Designing a minibinder against a Pseudomonadota dehydratase

The surface this binder covers has two parts: the edge of a beta strand and, beside it, a largely hydrophobic patch of helices and loops with a few charged residues. It belongs to a dehydratase from Pseudomonadota. Our 87-residue minibinder pairs its second strand with that edge and lays its second helix across the patch.

Here is the target: MNEELYEEIQVGFHLPAFQAPPVSRQALAIYCGASGDHNPIHVDIDFAKSAGLDDVIAHGMLVMAYAGRMLTNWMPQSSIKNFDIRFLNMTEIGEKICSNGVVREKFIEANQKFLVVEVLAKGQDGLSKLSGSATLSFP

And here is the starting binder: DDDDEEDLLDYVEELLENLKFDFEYDEDDDSVRMNSDEKKKRRRFNRFVARYLAGILIVMWQEYGPDDPDAAMEFVDAFQEFFDELQ

Backbone model:
Amino acid sequence: MNEELYEEIQVGFHLPAFQAPPVSRQALAIYCGASGDHNPIHVDIDFAKSAGLDDVIAHGMLVMAYAGRMLTNWMPQSSIKNFDIRFLNMTEIGEKICSNGVVREKFIEANQKFLVVEVLAKGQDGLSKLSGSATLSFP
Amino acid sequence: DDDDEEDLLDYVEELLENLKFDFEYDEDDDSVRMNSDEKKKRRRFNRFVARYLAGILIVMWQEYGPDDPDAAMEFVDAFQEFFDELQ
């Protein structure tokens, strides 16, 4: 990203959205192994049902990664100085999660250029799965 | 596609070389805060760093990786081995 891009971005600018593929059992099984998060509620349907759910649910941090991927599709990981979110609703198997970002602040501090992006990940059911903000630096 | 696999590997290498962030979790409001730490410390991962990176890797694999579950599992196993080396 160059200085001209930063100057053109205004408060209210919508980042390109990121549409994740449907949450699949295979993805959750692989994530379970890679992440070390072995909670059976994400991979064992019998366990999920015993806990009162209809099916397994996605890991919260996987959904945060969907939102993070929206950001890194736009700016490098190194530009993310802060990324705070709150988990709001569980993500069901088969859901398609769309992550959106909107620029809410634009400021300069100590000769560094920053944007604050409001972040939201929503499922097809219209429920927000997480929300928060990210602070991105520009060269 | 070979080009897609090279892009994924390049991204993973860049991500690992730039491990300059940590996480805080607040169980009272179920919130996660990622903060950049330019003075990188690679000796320890907290569990949220591993969970976030695994998520990014899975998403990247779904976007660019080969459509072969066995290849995906081999890649994920290598990534897990890398995390074990950082303990």

All the structures and binding changes we discuss are computed by a model, not measured in the lab. Each mutant is made from, and compared with, the best design so far, which we call the parent. Changes are always in the binder.

1. We begin with Arg47Lys, in the second helix, and predicted binding is essentially unchanged. Neither arginine nor lysine keeps a steady contact with the target, and the swap preserves the positive charge. Elsewhere, binder Phe21 loses its contact with target Gln77, at no apparent cost. The starting design remains the parent.

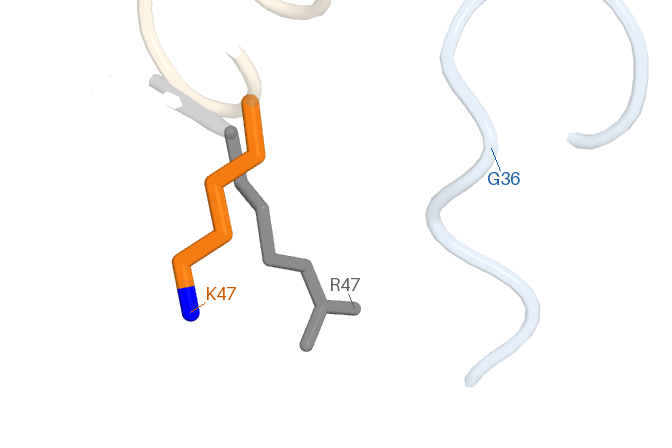
Arg47Lys is shown with target Gly36, with the old side chain in gray, the new one in orange and the target in blue. Throughout, dashed lines are the polar contacts of just the one model drawn; the description keeps to bonds found in a majority of the models.

2. Tyr52Met + Tyr64Leu + Pro69Gly is predicted to diminish binding sharply. In the parent, Tyr52 of the second helix rests against target Met61, Met64, Ala65 and Gly68. Binder Tyr64 only grazes target Arg69, and Pro69, in the binder's third helix, only grazes target Gln26. The model cannot place this mutant with confidence. Losing the well-packed ring at 52 is the natural suspect, although the three changes are not separated here.

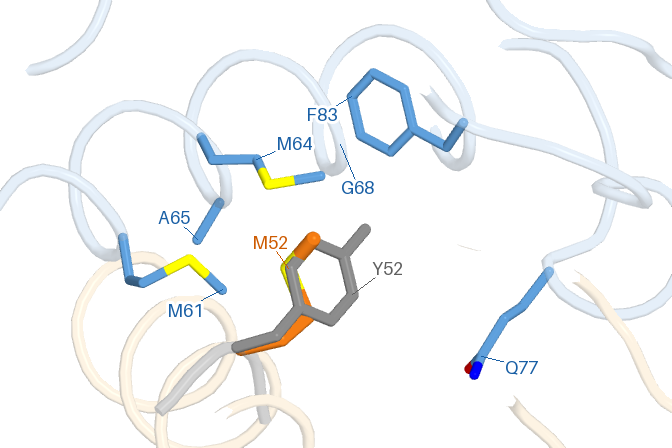
Tyr52Met is shown among target Met61, Met64, Ala65, Gly68, Gln77 and Phe83.

3. With Tyr52Phe alone, computed binding goes down. Phenylalanine keeps the ring that lies against the target's methionines and gives up only the hydroxyl, yet no reliable binding arrangement emerges. We can infer that the hydroxyl matters. The contacts do not tell us why, since they show no hydrogen bond from it to the target.

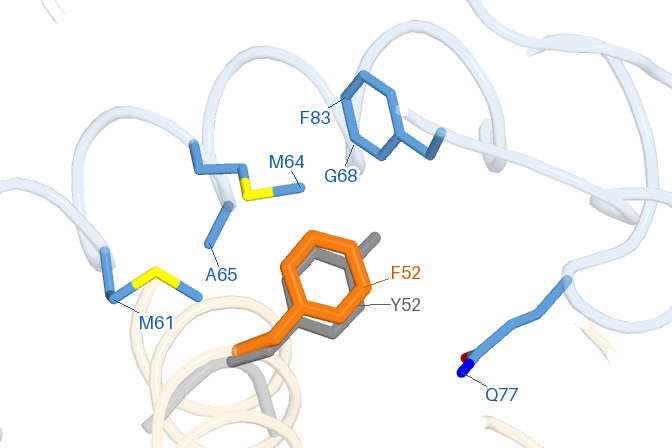
Tyr52Phe appears with target Met61, Met64, Ala65, Gly68, Gln77 and Phe83.

4. Phe21Leu + Ile56Ala + Glu63Val is strongly disfavored by the calculation. The parent's Phe21, in the first strand, touches target Gln77. On the second helix, Ile56 meets target Ala65 and Arg69, while Glu63 lies against target Phe18 and forms a salt bridge with that same arginine. The mutant's position on the target is uncertain. Shrinking two hydrophobic side chains while removing the charge plausibly takes away too much support, but we cannot divide the blame.

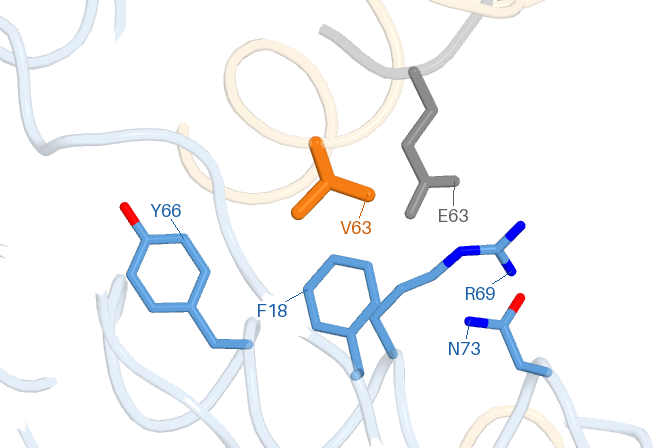
Glu63Val, with the mutant laid onto the parent's pose, is shown with target Phe18, Tyr66, Arg69 and Asn73.

5. Phe48Leu leaves predicted binding about where it was. This second-helix position contacts target Met61 with either side chain, which suggests that a hydrophobic group is enough and an aromatic ring is optional. With no clear gain, we keep phenylalanine.

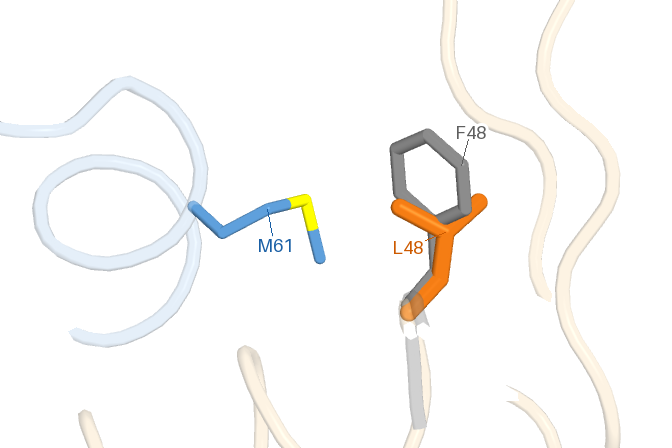
Phe48Leu is drawn beside target Met61.

6. Asp30Arg + Ser36Arg + Phe75Ala is predicted to boost binding. Positions 30 and 36, on the second strand, keep their backbone hydrogen bonds to target Phe87 and Lys81, respectively. Arg30 gives up the packing against Phe87, while Arg36 gains contact with target Ser78, despite bringing its positive charge near Lys81. Position 75, in the third helix, has no steady target contact before or after. Elsewhere, binder Glu17 and Asn18 engage target Gln77 as binder Leu15 lets go, and some packing on target Met64 and Gly68 is lost. The longer reach of Arg36 may help, but the credit belongs to the set, which becomes our new parent.

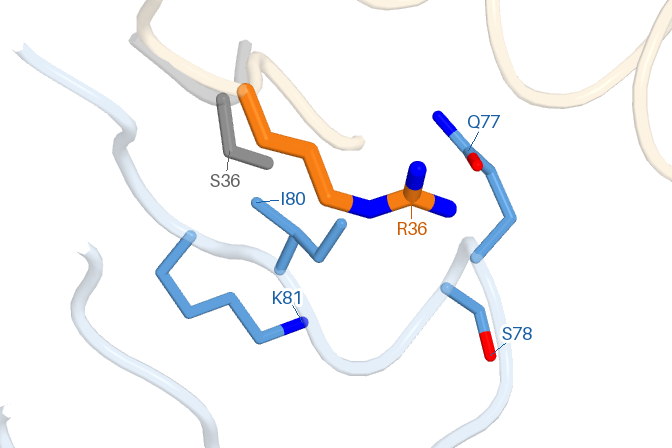
Ser36Arg is shown with target Gln77, Ser78, Ile80 and Lys81.

7. The Tyr52Ile mutant is far less likely to bind, by the model. Tyrosine in this parent covers target Met61, Met64 and Ala65, and with isoleucine the model finds no convincing complex. A shorter, branched side chain probably cannot fill the same space. Taken with the phenylalanine result, this suggests that hydrophobicity alone does not satisfy the site.

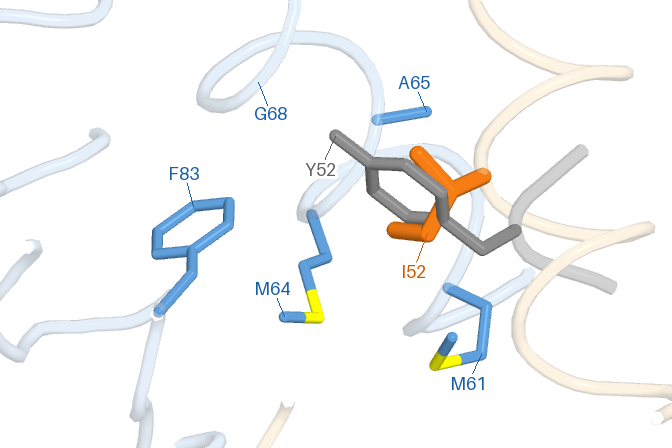
Tyr52Ile appears among target Met61, Met64, Ala65, Gly68 and Phe83.

8. For Gly55Met, computed binding goes down steeply. The glycine sits on the second helix, just brushing target Tyr31, Leu62 and Ala65, and the methionine mutant has no dependable placement. Light contact need not mean spare room. The likely reading is that having no side chain lets the helix approach closely, and methionine gets in the way.

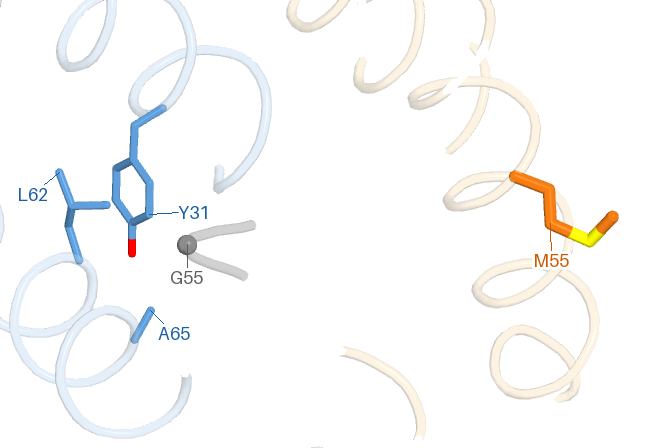
Gly55Met, with the mutant laid onto the parent's pose, is shown with target Tyr31, Leu62 and Ala65.

9. With Asn35Gln + Ala50Asp + Ala72Tyr, predicted binding is greatly reduced. Before and after, binder position 35 only skims target Lys81 and Asn82, and position 50 only skims target Ser35. In the third helix, Ala72 touches target Ile30, whereas tyrosine holds no steady contact. Binder Glu17 and Asn18 also disengage from the target. The tyrosine may be too bulky, or the aspartate may bring an unpaired charge to the interface, but neither explanation is isolated.

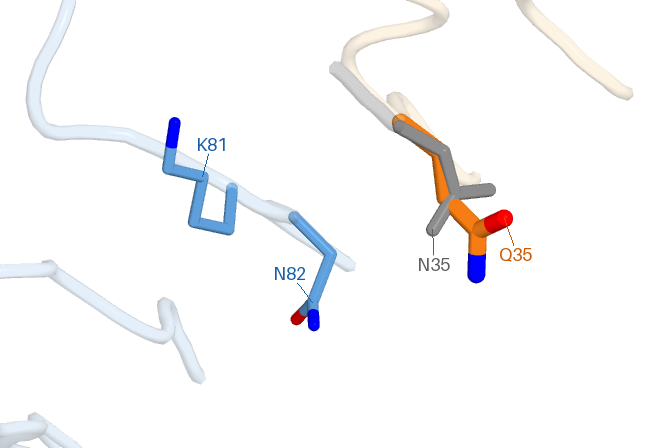
Asn35Gln is drawn beside target Lys81 and Asn82.

10. The calculation heavily disfavors Arg36Leu. The parent's arginine lies along target Ser78 and Lys81 and pairs with the lysine's backbone. Leucine removes the neighboring like charge, yet the model no longer settles on a complex. Since the starting design is placed on the target with serine here, this end of the strand seems to suit a polar side chain better than a greasy one.

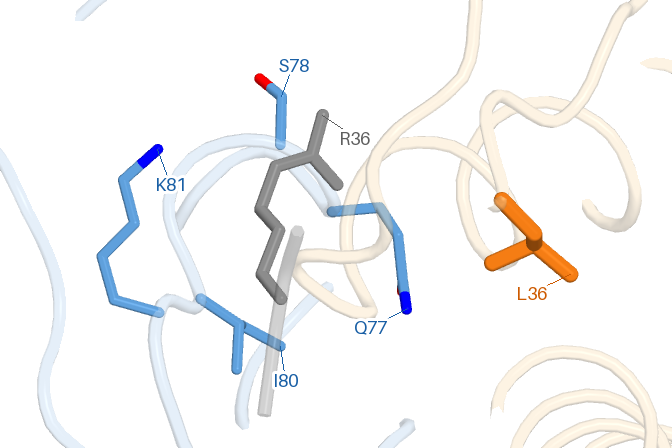
Arg36Leu, with the mutant laid onto the parent's pose, appears with target Gln77, Ser78, Ile80 and Lys81.

11. With Ala50Gln, computed binding goes up. Alanine on the second helix hardly reaches target Ser35. Glutamine rests against it and makes a hydrogen bond to the backbone of target Ala34, so its length and amide tip are the likely source of the gain. Binder Phe23 also regains target Met64, while binder Glu17 and Asn18 lose their contacts, suggesting that those are dispensable. We carry Gln50 forward.

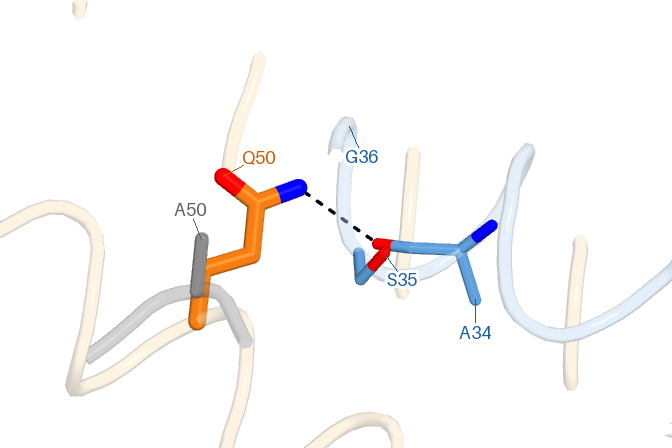
Ala50Gln is shown with target Ala34, Ser35 and Gly36.

12. Gln50Phe is predicted to diminish binding. The hydrogen bond to target Ala34 disappears, and the ring makes only glancing contact with target Ser35. This supports the idea that the target's backbone here favors a hydrogen-bonding partner over sheer bulk. Glutamine stays.

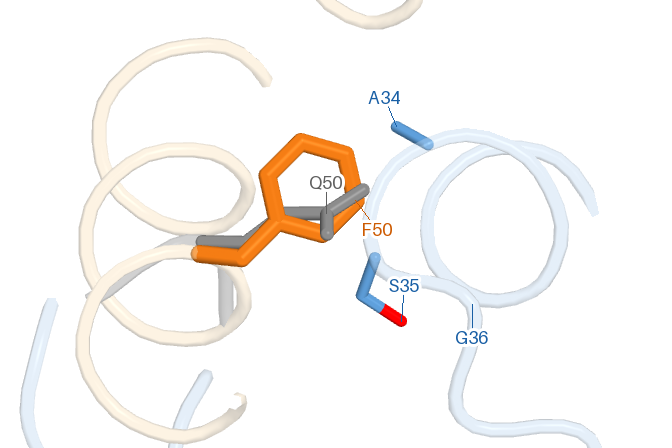
Gln50Phe is shown with target Ala34, Ser35 and Gly36.

13. Gln80His, in the third helix, makes no clear difference to computed binding. Glutamine touches target Gly33 and hydrogen-bonds to its backbone. Histidine bonds to the backbones of both target Gly33 and Ala34, and its packing shifts to the alanine. Either polar side chain appears to serve, and an added hydrogen bond does not guarantee a gain. The parent keeps Gln80.

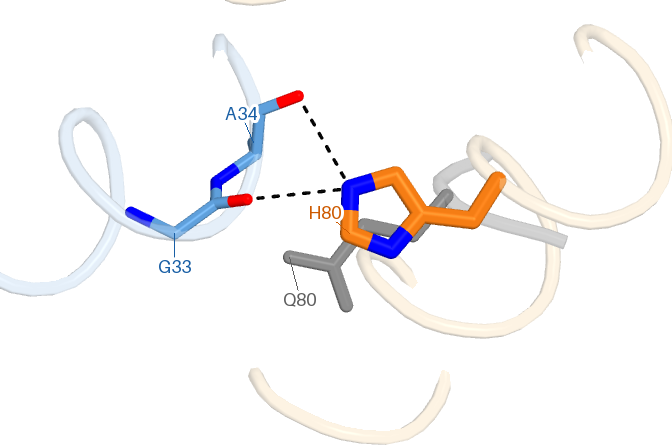
Gln80His is drawn beside target Gly33 and Ala34.

14. For Arg47Lys + Ile56Leu + Met60Tyr, all on the second helix, predicted binding is improved. Lys47 has no steady target contact. Leu56 reaches target Arg69 as well as Ala65, where this parent's isoleucine meets only the alanine. Tyr60 touches Arg69 more lightly than methionine does, binder Val59 loses that arginine, and binder Gln62 gains target Ala27. Arg47Lys is neutral alone in the starting design, so repacking by 56 and 60 is the likelier cause, though we cannot separate them. All three changes enter the parent.

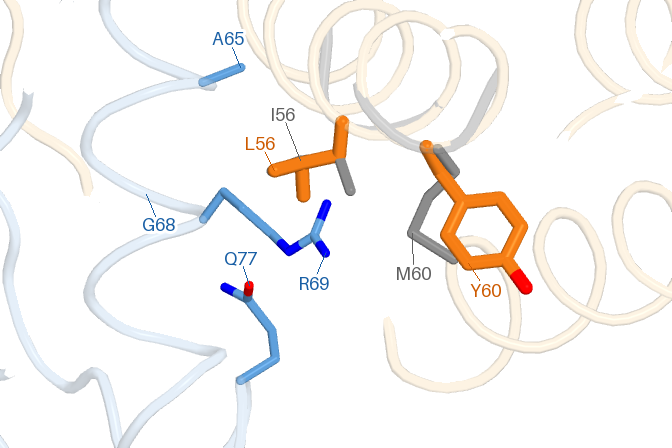
Ile56Leu and Met60Tyr appear with target Ala65, Gly68, Arg69 and Gln77.

15. Ser31Thr + Asn35Thr + Gln62Glu is less likely to bind, by the model. On the second strand, Thr31 keeps the contact with target Arg86, but Thr35 loses asparagine's hydrogen bond to target Asn82. On the second helix, Glu62 still touches target Pro21 but loses Ala27 and the bond to the backbone of Pro22. That makes chemical sense, because glutamine can donate a hydrogen bond to a carbonyl and charged glutamate cannot. Either lost bond could contribute, and the parent stands.

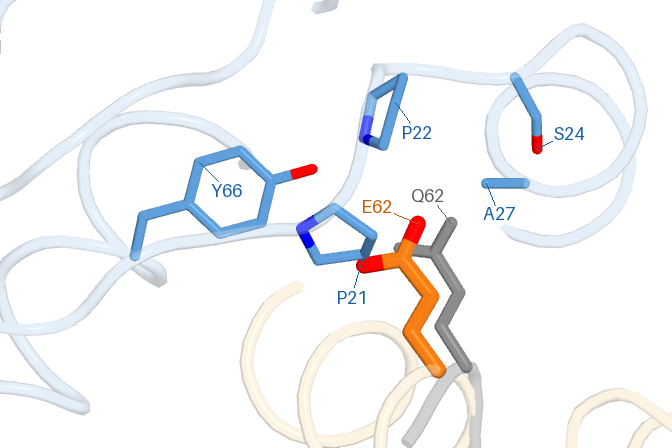
Gln62Glu is shown with target Pro21, Pro22, Ser24, Ala27 and Tyr66.

16. Asn35Asp + Gly55Met + Glu63Ala sends computed binding far down. The parent uses these positions for the hydrogen bond to target Asn82, the close approach to target Tyr31, Leu62 and Ala65, and the salt bridge to target Arg69. The mutant cannot be positioned reliably. Gly55Met is very damaging alone in an earlier parent and may be enough to explain this, so we learn little about its companions.

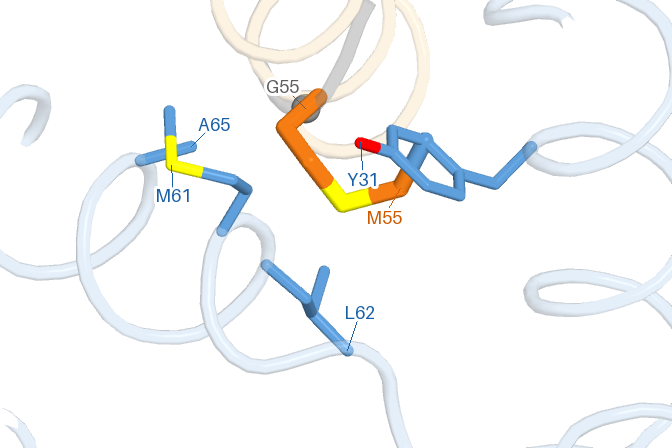
Gly55Met appears among target Tyr31, Met61, Leu62 and Ala65.

17. Arg33Gln + Arg51Phe + Gln62His is disfavored by a wide margin in the calculation. Gln33, on the second strand, still contacts target Asp84. On the second helix, Phe51 retains the packing against target Ser35, Asp37 and Met61, but loses the salt bridge to Asp37. His62 trades target Ala27 and the Pro22 backbone bond for a hydrogen bond to target Tyr66. Binder Tyr52, Leu56 and Glu63 each lose some packing too. Leaving the target's aspartate against a nonpolar ring is a plausible cost, though it is not tested alone.

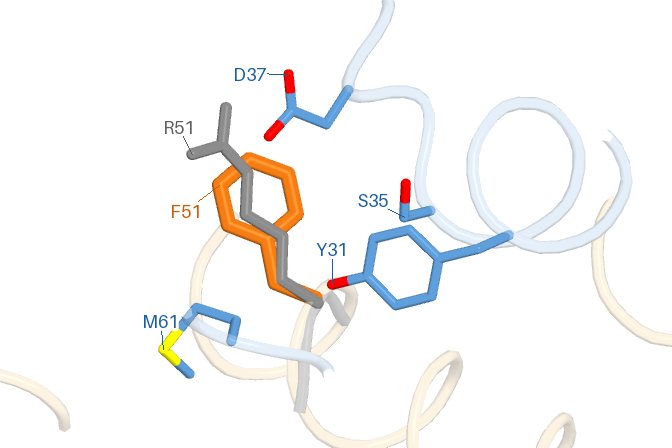
Arg51Phe is shown with target Tyr31, Ser35, Asp37 and Met61.

The best design overall is mutant 14, which carries Asp30Arg + Ser36Arg + Arg47Lys + Ala50Gln + Ile56Leu + Met60Tyr + Phe75Ala. Its predicted binding is far better than that of the starting design, and its interface is modelled with confidence.

Here is its sequence: DDDDEEDLLDYVEELLENLKFDFEYDEDDRSVRMNRDEKKKRRRFNKFVQRYLAGLLIVYWQEYGPDDPDAAMEAVDAFQEFFDELQ

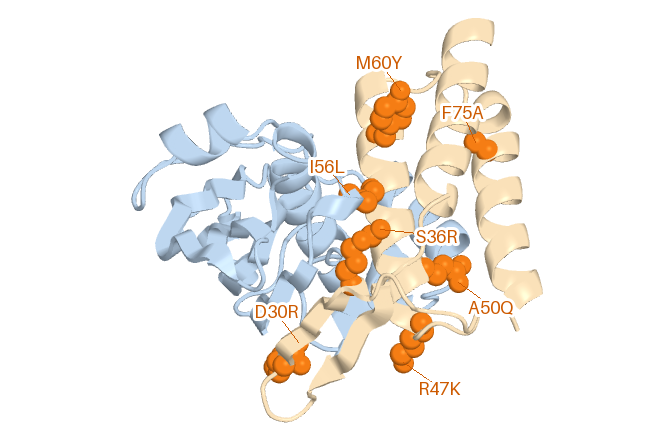
The whole final complex shows the target in pale blue and the binder in pale orange, with side chains that differ from the start as orange spheres.

So what does this target want from a binder? Along its strand edge, the predictions favor backbone pairing, with binder residues 30, 32, 34 and 36 bonded to target Phe87, Ile85, Phe83 and Lys81. Binder Val32 and Met34 add hydrophobic packing, and Asn35 bonds to target Asn82. At binder position 36 the model prefers a polar residue, arginine in the best design, over leucine.

Across the helical patch, the predictions favor tyrosine at binder position 52, against target Met61 and Met64, and tiny glycine at binder position 55. Position 48 accepts phenylalanine or leucine, and the best design has leucine at 56. Around this core, the model favors hydrogen-bond donors that reach the target's backbone: most clearly Gln50, probably Gln62, and either glutamine or histidine at 80.

The favored designs also pair binder Arg51 with target Asp37 and binder Glu63 with target Arg69, although these salt bridges are only ever removed alongside other changes. By these predictions, the clearest things to avoid in the binder are replacing Tyr52, adding bulk at 55, and putting large hydrophobic side chains at 36 or 50.